A nanobody against a TF-B3 domain

The surface this nanobody covers on its target, a TF-B3 domain-containing protein from Malvaceae, consists mostly of beta strands, with adjoining loops and one helical residue. It mixes hydrophobic side chains with charged ones. All structures and binding effects described here are computed, and none has been tested by experiment.

Target sequence: MELCSKILKRTDVEVRLSFPTATMRKHFRLDQEGGKSVDFKVTDKYAKVWPFRLYTRNNGHPKPVLTKGWINFVKKNKLRVGDKVIFFVHENGDQLGIRVQRNIKLLGQEHWAEYM

Starting nanobody: QVQLVESGGSLVQPGGSLRLSCAASGRTFSILAMGWFRQAPGKEREFVAAIGLVISLTNYADSAKGRFTLSRDNTKNTVYLQMNSLKPDDTAVYYCAAIRELLSLRRPEEYDYWGQGTQVTVSS

Modelled complex:
């Protein structure tokens, strides 16, 4: 089950991953008591575990961001602007997963290829 | 820094129903999921069901599917296990557990906090 996806922008590659609030509210309870940050782990297709911190700003426009762990993931996996990051729940409903797709041109046509 | 207190364990007849509750107290803002495990005499502790408190995840063991329902109170860090169509094989001590850093809902080694357990006995 897909939780959310985003095509990475420059700030997502250089600073932190930000999400549209509406997308995140479907699957994350961002308004939990007192908590502005939530630490969680995801697995990639190689079964490697990546720890992230989800943080929500307290300014009336709560835009959730991944701050801790995200840039390390970007650097280690050489993610680029234009890559599509997908957060999902594994089919057994047990674990969180992350996948990355990369846009490629083949015969003048754009295609999404599985990158990781 | 988190305490878990189970309640609701009792003696019931086969086919009966029982509702367990688990209340979390202390630094509960850091809990990502809560789950139920059970241990019968002479057996290993086994997964029953778990629910995410922040991320919308729910998972049931095969033995629980269709008979047990896990729910949470939206205003509290309290989860409930509604057990229907109880069988003698469901006799066990039921433990509540909580995870701070969610990786896997089904693995007991991932759970940071455990309650003392509540006895459920299903006798003919």
């Amino acid at each position: 089950m897909e939780l959310c996806s985003k095509i990475l922008k420059r700030t997502d590659v250089e600073v932190r991953l930000s999400f549209p609030t509406a997308t995140m509210r479907k699957h994350f309870r961002l308004d939990q008591e007192g908590g502005k940050s939530v630490d969680f782990k995801v697995t990639d297709k190689y079964a490697k575990v990546w720890p992230f911190r989800l943080y929500t700003r307290n300014n009336g426009h709560p835009k959730p961001v991944l701050t801790k762990g995200w840039i390390n993931f970007v650097k280690k996996n050489k993610l680029r602007v234009g890559d599509k990051v997908i957060f999902f729940v594994h089919e057994n409903g047990d674990q969180l997963g992350i996948r990355v797709q990369r846009n490629i041109k083949l015969l003048g046509q754009e295609h999404w290829a599985e990158y990781m | 820094q988190v305490q878990l207190v189970e309640s609701g364990g009792s003696l019931v007849q086969p086919g009966g129903s029982l509702r367990l509750s688990c209340a979390a107290s202390g630094r509960t803002f850091s809990i990502l999921a809560m789950g139920w495990f059970r241990q019968a005499p002479g057996k290993e502790r086994e997964f029953v069901a778990a629910i995410g408190l922040v991320i919308s995840l729910t998972n049931y063991a095969d033995s629980a599917k269709g008979r047990f329902t896990l729910s949470r109170d939206n205003t509290k860090n309290t989860v409930y296990l509604q057990m229907n169509s109880l069988k003698p094989d469901d006799t066990a001590v039921y433990y509540c557990a909580a995870i701070r850093e969610l990786l896997s809902l089904r693995r007991p080694e991932e759970y940071d906090y455990w309650g003392q357990g509540t006895q459920v006995t299903v006798s003919s």

Residues are numbered sequentially along each chain, without an antibody scheme. In the binder's CDR2, I55 and L57 lie against a hydrophobic patch of target F28, F40, V89 and L96, while CDR3 reaches target K41 and D94. Each candidate is made from, and compared with, the best design so far, called the template.

The first candidate combines F29->W and I55->M and scores below the template. Binder F29, in CDR1, has no steady target contact, whereas I55 rests on target F28, F40 and L96. The variant cannot be placed reliably on the target, and neither change can be blamed alone.

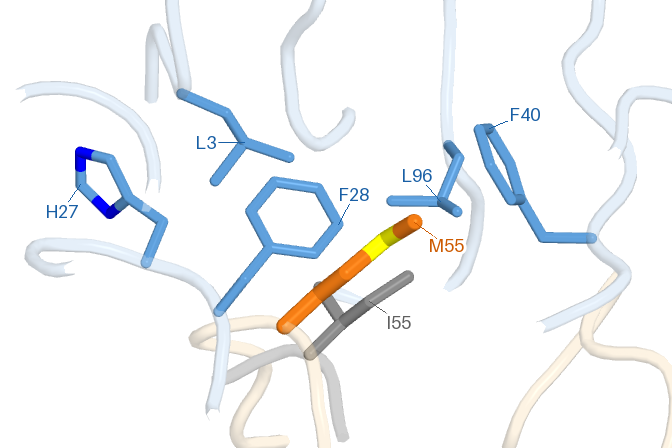
Binder I55->M near target F28, F40 and L96, with the old side chain gray, the new one orange and target residues blue. Here and below, any dashes link polar atoms that lie close in one sampled model; a bond that most other predictions lack is treated as absent in the text.

Together, V54->I and L57->V are expected to hurt. In the template, V54 touches target V38 and forms a backbone hydrogen bond with target R29, while L57 covers target V89 and L96. Both replacements stay hydrophobic, so shape may matter, but no dependable pose emerges to show how.

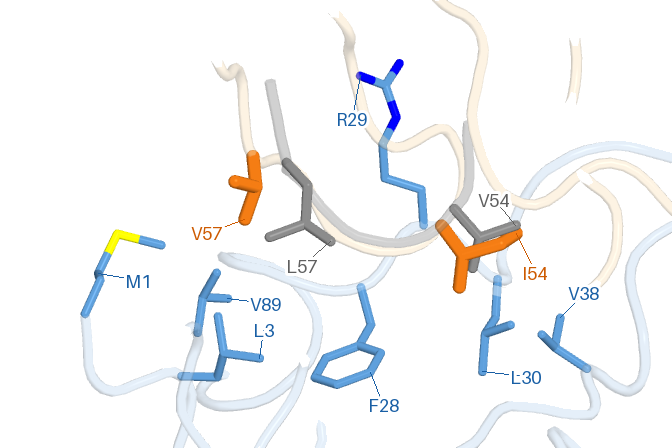
Binder V54->I and L57->V beside target R29, V38 and V89.

L105->Y, in CDR3, scores below the template. The leucine bonds to target D94 through its backbone, which tyrosine could also do in principle. The variant's placement is uncertain, so the cause remains open.

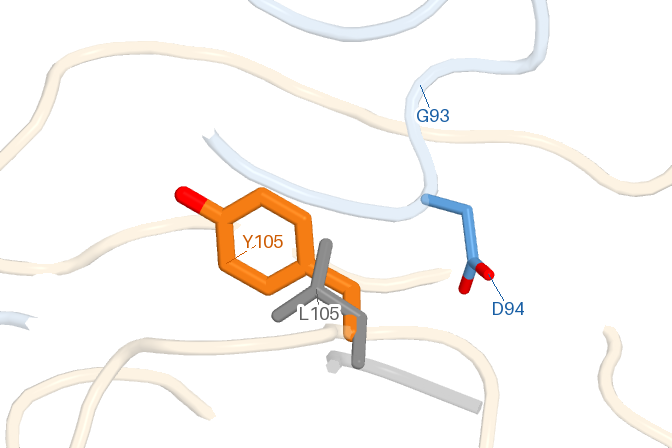
Binder L105->Y next to target G93 and D94.

Pairing L57->V with L105->K gives roughly a tie. The pose shifts: V57 touches target M1 and V89 but leaves L96, and K105 bonds to the backbone of target D94. New packing elsewhere may offset the bonds lost to target K41 and N92. Here, as with any tie, the template is kept.

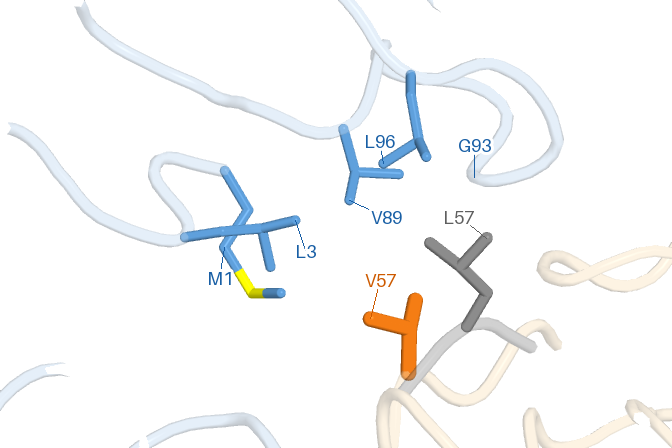
Binder L57->V among target M1, V89 and L96.

S56->D makes little predicted difference. Aspartate, like serine, lies against target H27 and shares a backbone hydrogen bond with it, and the added charge finds no steady partner in this candidate.

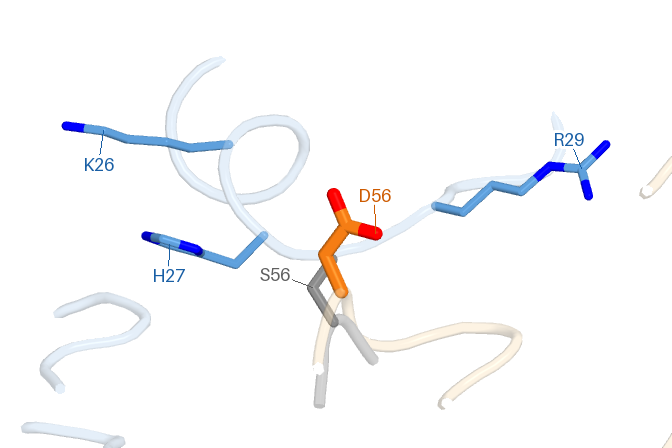
Binder S56->D with target K26, H27 and R29.

With S104->T, the candidate scores about level with the template. Threonine keeps a hydroxyl group and the hydrogen bond to target D94, and its extra methyl adds no contact.

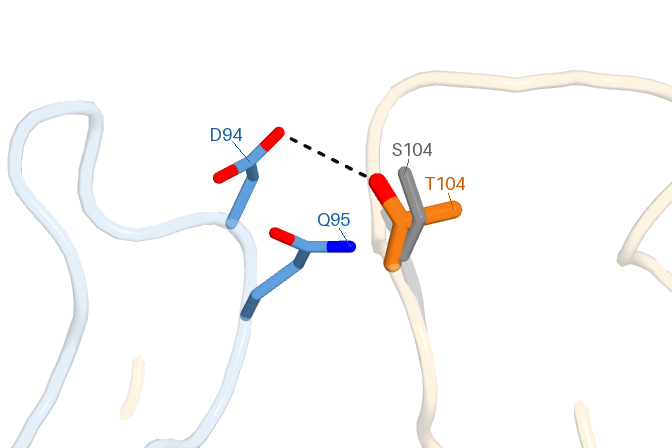
Binder S104->T beside target D94 and Q95.

The combination of I55->L and R106->K is expected to hurt. Binder I55 sits on the hydrophobic patch, and R106 rests against target D94 and bonds to it through the main chain. Although both changes are conservative, the complex is no longer modelled with confidence, and their effects cannot be separated.

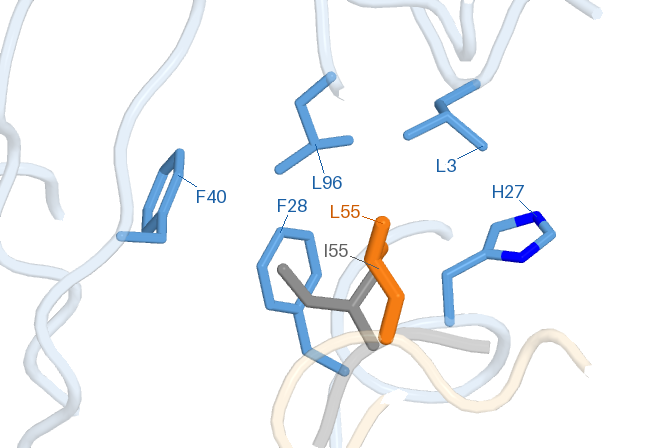
Binder I55->L near target F28, F40 and L96.

I55->E scores about the same as the template. Glutamate loses the isoleucine's contacts, as might be expected of a charge facing hydrophobic residues, and the binder shifts. CDR2 gives up its backbone bonds to target H27 and R29, while binder F29, I31 and L53 find target K36, R29 and F28, respectively. The tie thus describes a different pose and does not show that the patch accepts a charge.

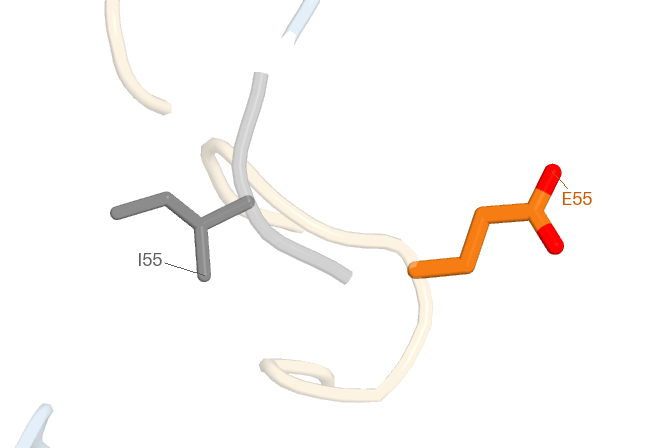
Binder I55->E, with the old binder laid onto the new pose and no target residue close enough to draw.

E101->Q is expected to be roughly neutral. Glutamate forms a salt bridge with target K41 but lies near the like charge of target D39. Glutamine simply rests against D39, and binder L102 gains contact with target L96. Losing an attraction and a repulsion together may balance out.

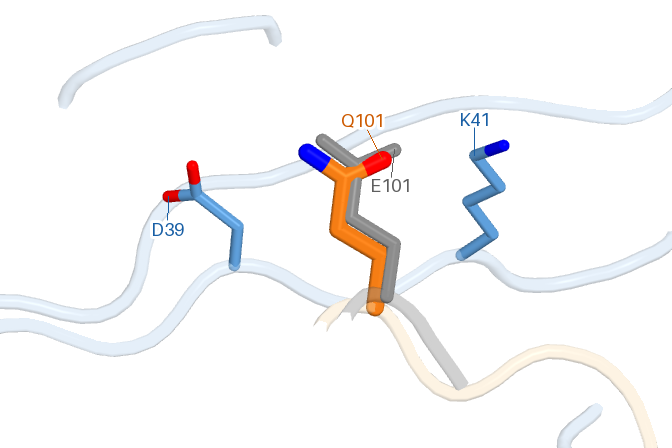
Binder E101->Q with target D39 and K41.

The candidate carrying L57->F scores below the template. Leucine fits against target V89 and L96, where a rigid aromatic ring may be too bulky, though the variant has no trustworthy pose to confirm this.

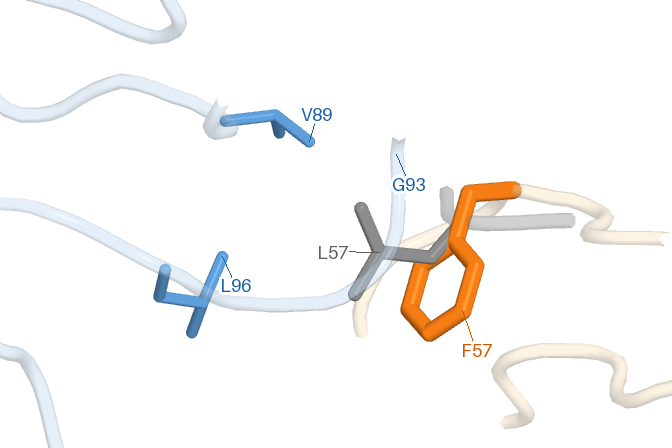
Binder L57->F laid onto the earlier design's pose, near target V89, G93 and L96.

L32->S, in CDR1, scores far above the template and replaces it. Leucine presses on target V38, whereas serine only grazes V38 and D39. Binder I55, E101 and L102 gain packing with target L3, D39 and L96, respectively, although E101 loses its salt bridge to target K41. A plausible reading is that the smaller side chain lets the other two loops settle more closely.

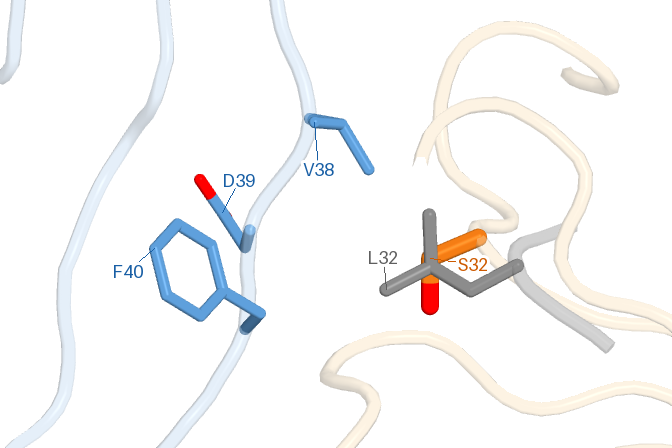
Binder L32->S beside target V38, D39 and F40.

On this template, S104->T has little expected effect. Both residues touch target D94 and bond to its backbone and side chain. Threonine also reaches target Q95, and the backbone of binder L105 gains a bond to D94, but these additions bring no clear advantage.

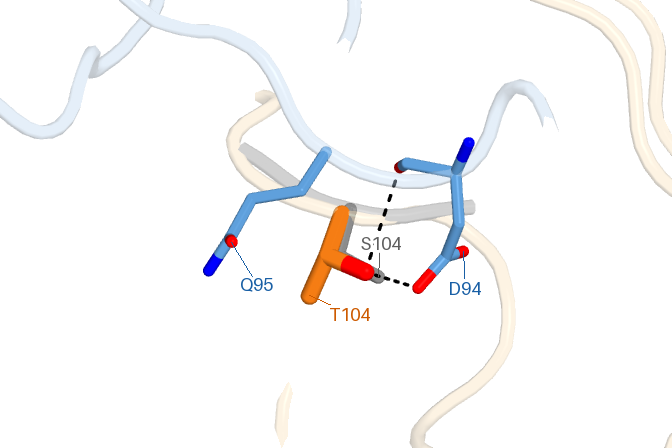
Binder S104->T with target D94 and Q95.

R100->Y, in CDR3, is expected to hurt. Arginine and tyrosine each make only glancing contact with target D39, so the contacts do not explain the result. The loss of a positive charge near that aspartate may contribute.

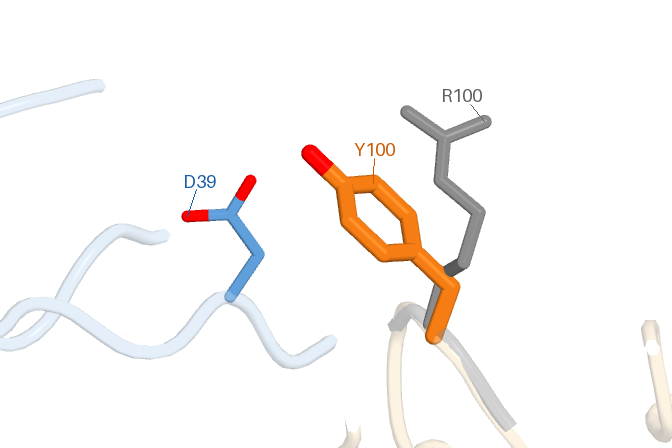
Binder R100->Y near target D39.

S32->R scores far below the template. Serine sits lightly beside target V38 and D39, and with arginine the binder has no reliable placement. Since serine also outperforms leucine, small size appears to matter more here than a charge complementary to D39.

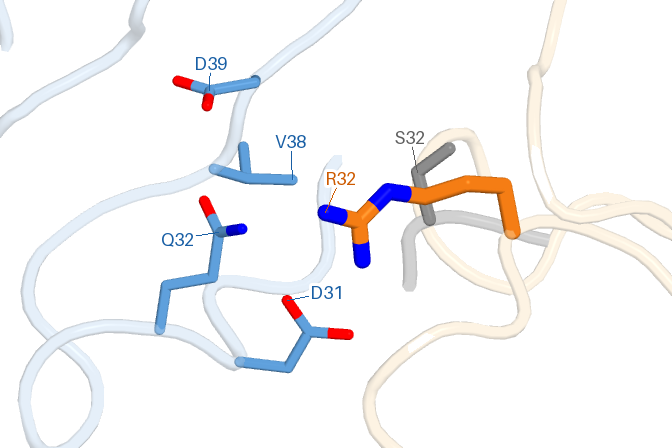
Binder S32->R among target D31, Q32, V38 and D39.

Made together, S56->D and N59->S are expected to help, and this candidate becomes the template. D56 keeps its contacts with target H27 and now lies against target R29, forming a salt bridge. S59 retains the bond to the backbone of target N92 but drops the one to G93, and binder S104 loses its bond to the side chain of target D94. The salt bridge is an attractive explanation, but S56->D alone is neutral in the starting design, so neither change can take sole credit.

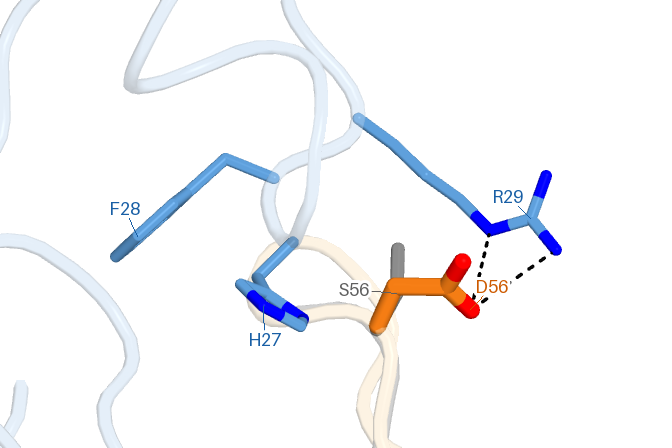
Binder S56->D beside target H27, F28 and R29.

A candidate with V54->N and S59->N scores far below the template. N54 preserves valine's contacts with target R29 and V38, and N59 regains the bond to target G93. However, binder D56 loses its packing against R29, and L102 loses a backbone bond with target D39. A polar amide may suit V38 poorly, but its effect cannot be separated from that of the reversion at binder position 59.

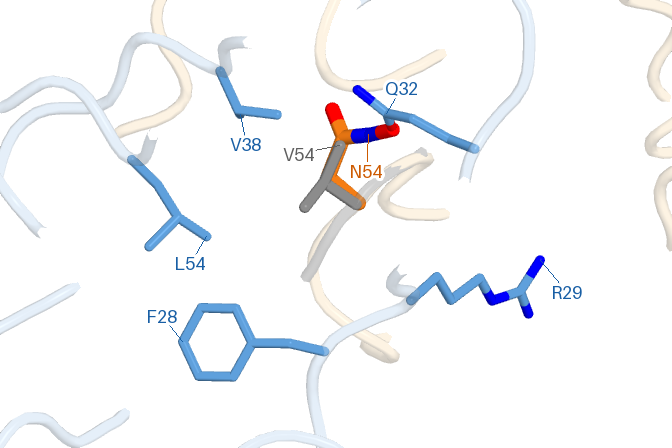
Binder V54->N near target F28, R29 and V38.

S104->H is expected to hurt greatly. Serine bonds to the backbone of target D94, whereas histidine leans on target Q95. Other CDR3 contacts rearrange: L103 trades target Q95 for V49, L105 gains a backbone bond with D94, and the salt bridge to target K41 passes from binder E110 to E101. Because threonine is tolerated, the ring is probably too large for a site suited to a small hydroxyl-bearing residue.

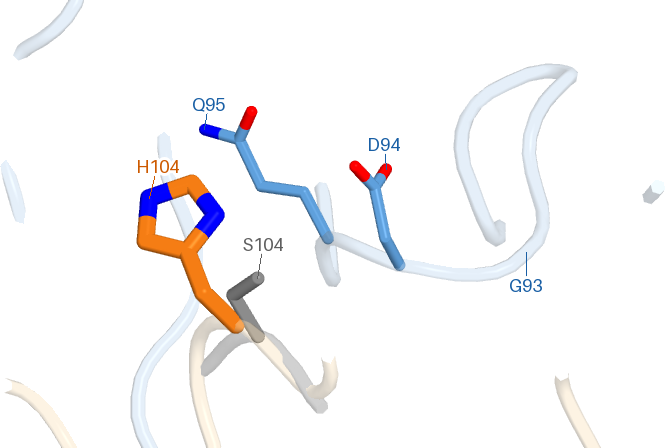
Binder S104->H with target G93, D94 and Q95.

The best design overall carries L32->S, S56->D and N59->S. It scores far above the starting nanobody, and its interface is predicted with confidence.

Final sequence: QVQLVESGGSLVQPGGSLRLSCAASGRTFSISAMGWFRQAPGKEREFVAAIGLVIDLTSYADSAKGRFTLSRDNTKNTVYLQMNSLKPDDTAVYYCAAIRELLSLRRPEEYDYWGQGTQVTVSS

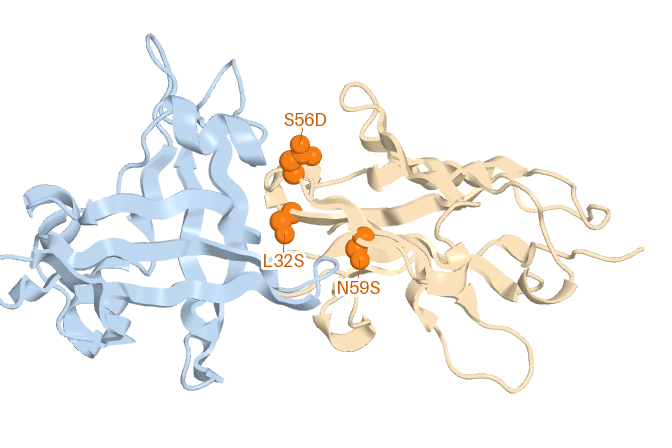
The final complex, with the target pale blue, the binder pale orange and the side chains that differ from the start as orange spheres.

The predictions favor a binder that holds this surface with CDR2 and CDR3 and keeps position 32 of CDR1 small. In CDR2, they favor aliphatic side chains: V54 on target V38, I55 on target L3, F28, F40 and L96, and L57 on target V89. The backbones of binder residues 54 and 56 bond to target R29 and H27. Aspartate at 56, facing R29, and serine at 59, facing target N92, are favored as a pair.

In the modelled CDR3, L102 and L103 combine side-chain packing with backbone bonds to target D39, K41 and L96, and E110 pairs with K41. Serine or threonine suits binder position 104, beside target D94, and arginine is preferred to tyrosine at 100. The predictions argue most strongly against bulky residues at binder positions 32 and 104 and against asparagines at 54 and 59 together, and they also disfavor the aromatic replacements tried at 57 and 105.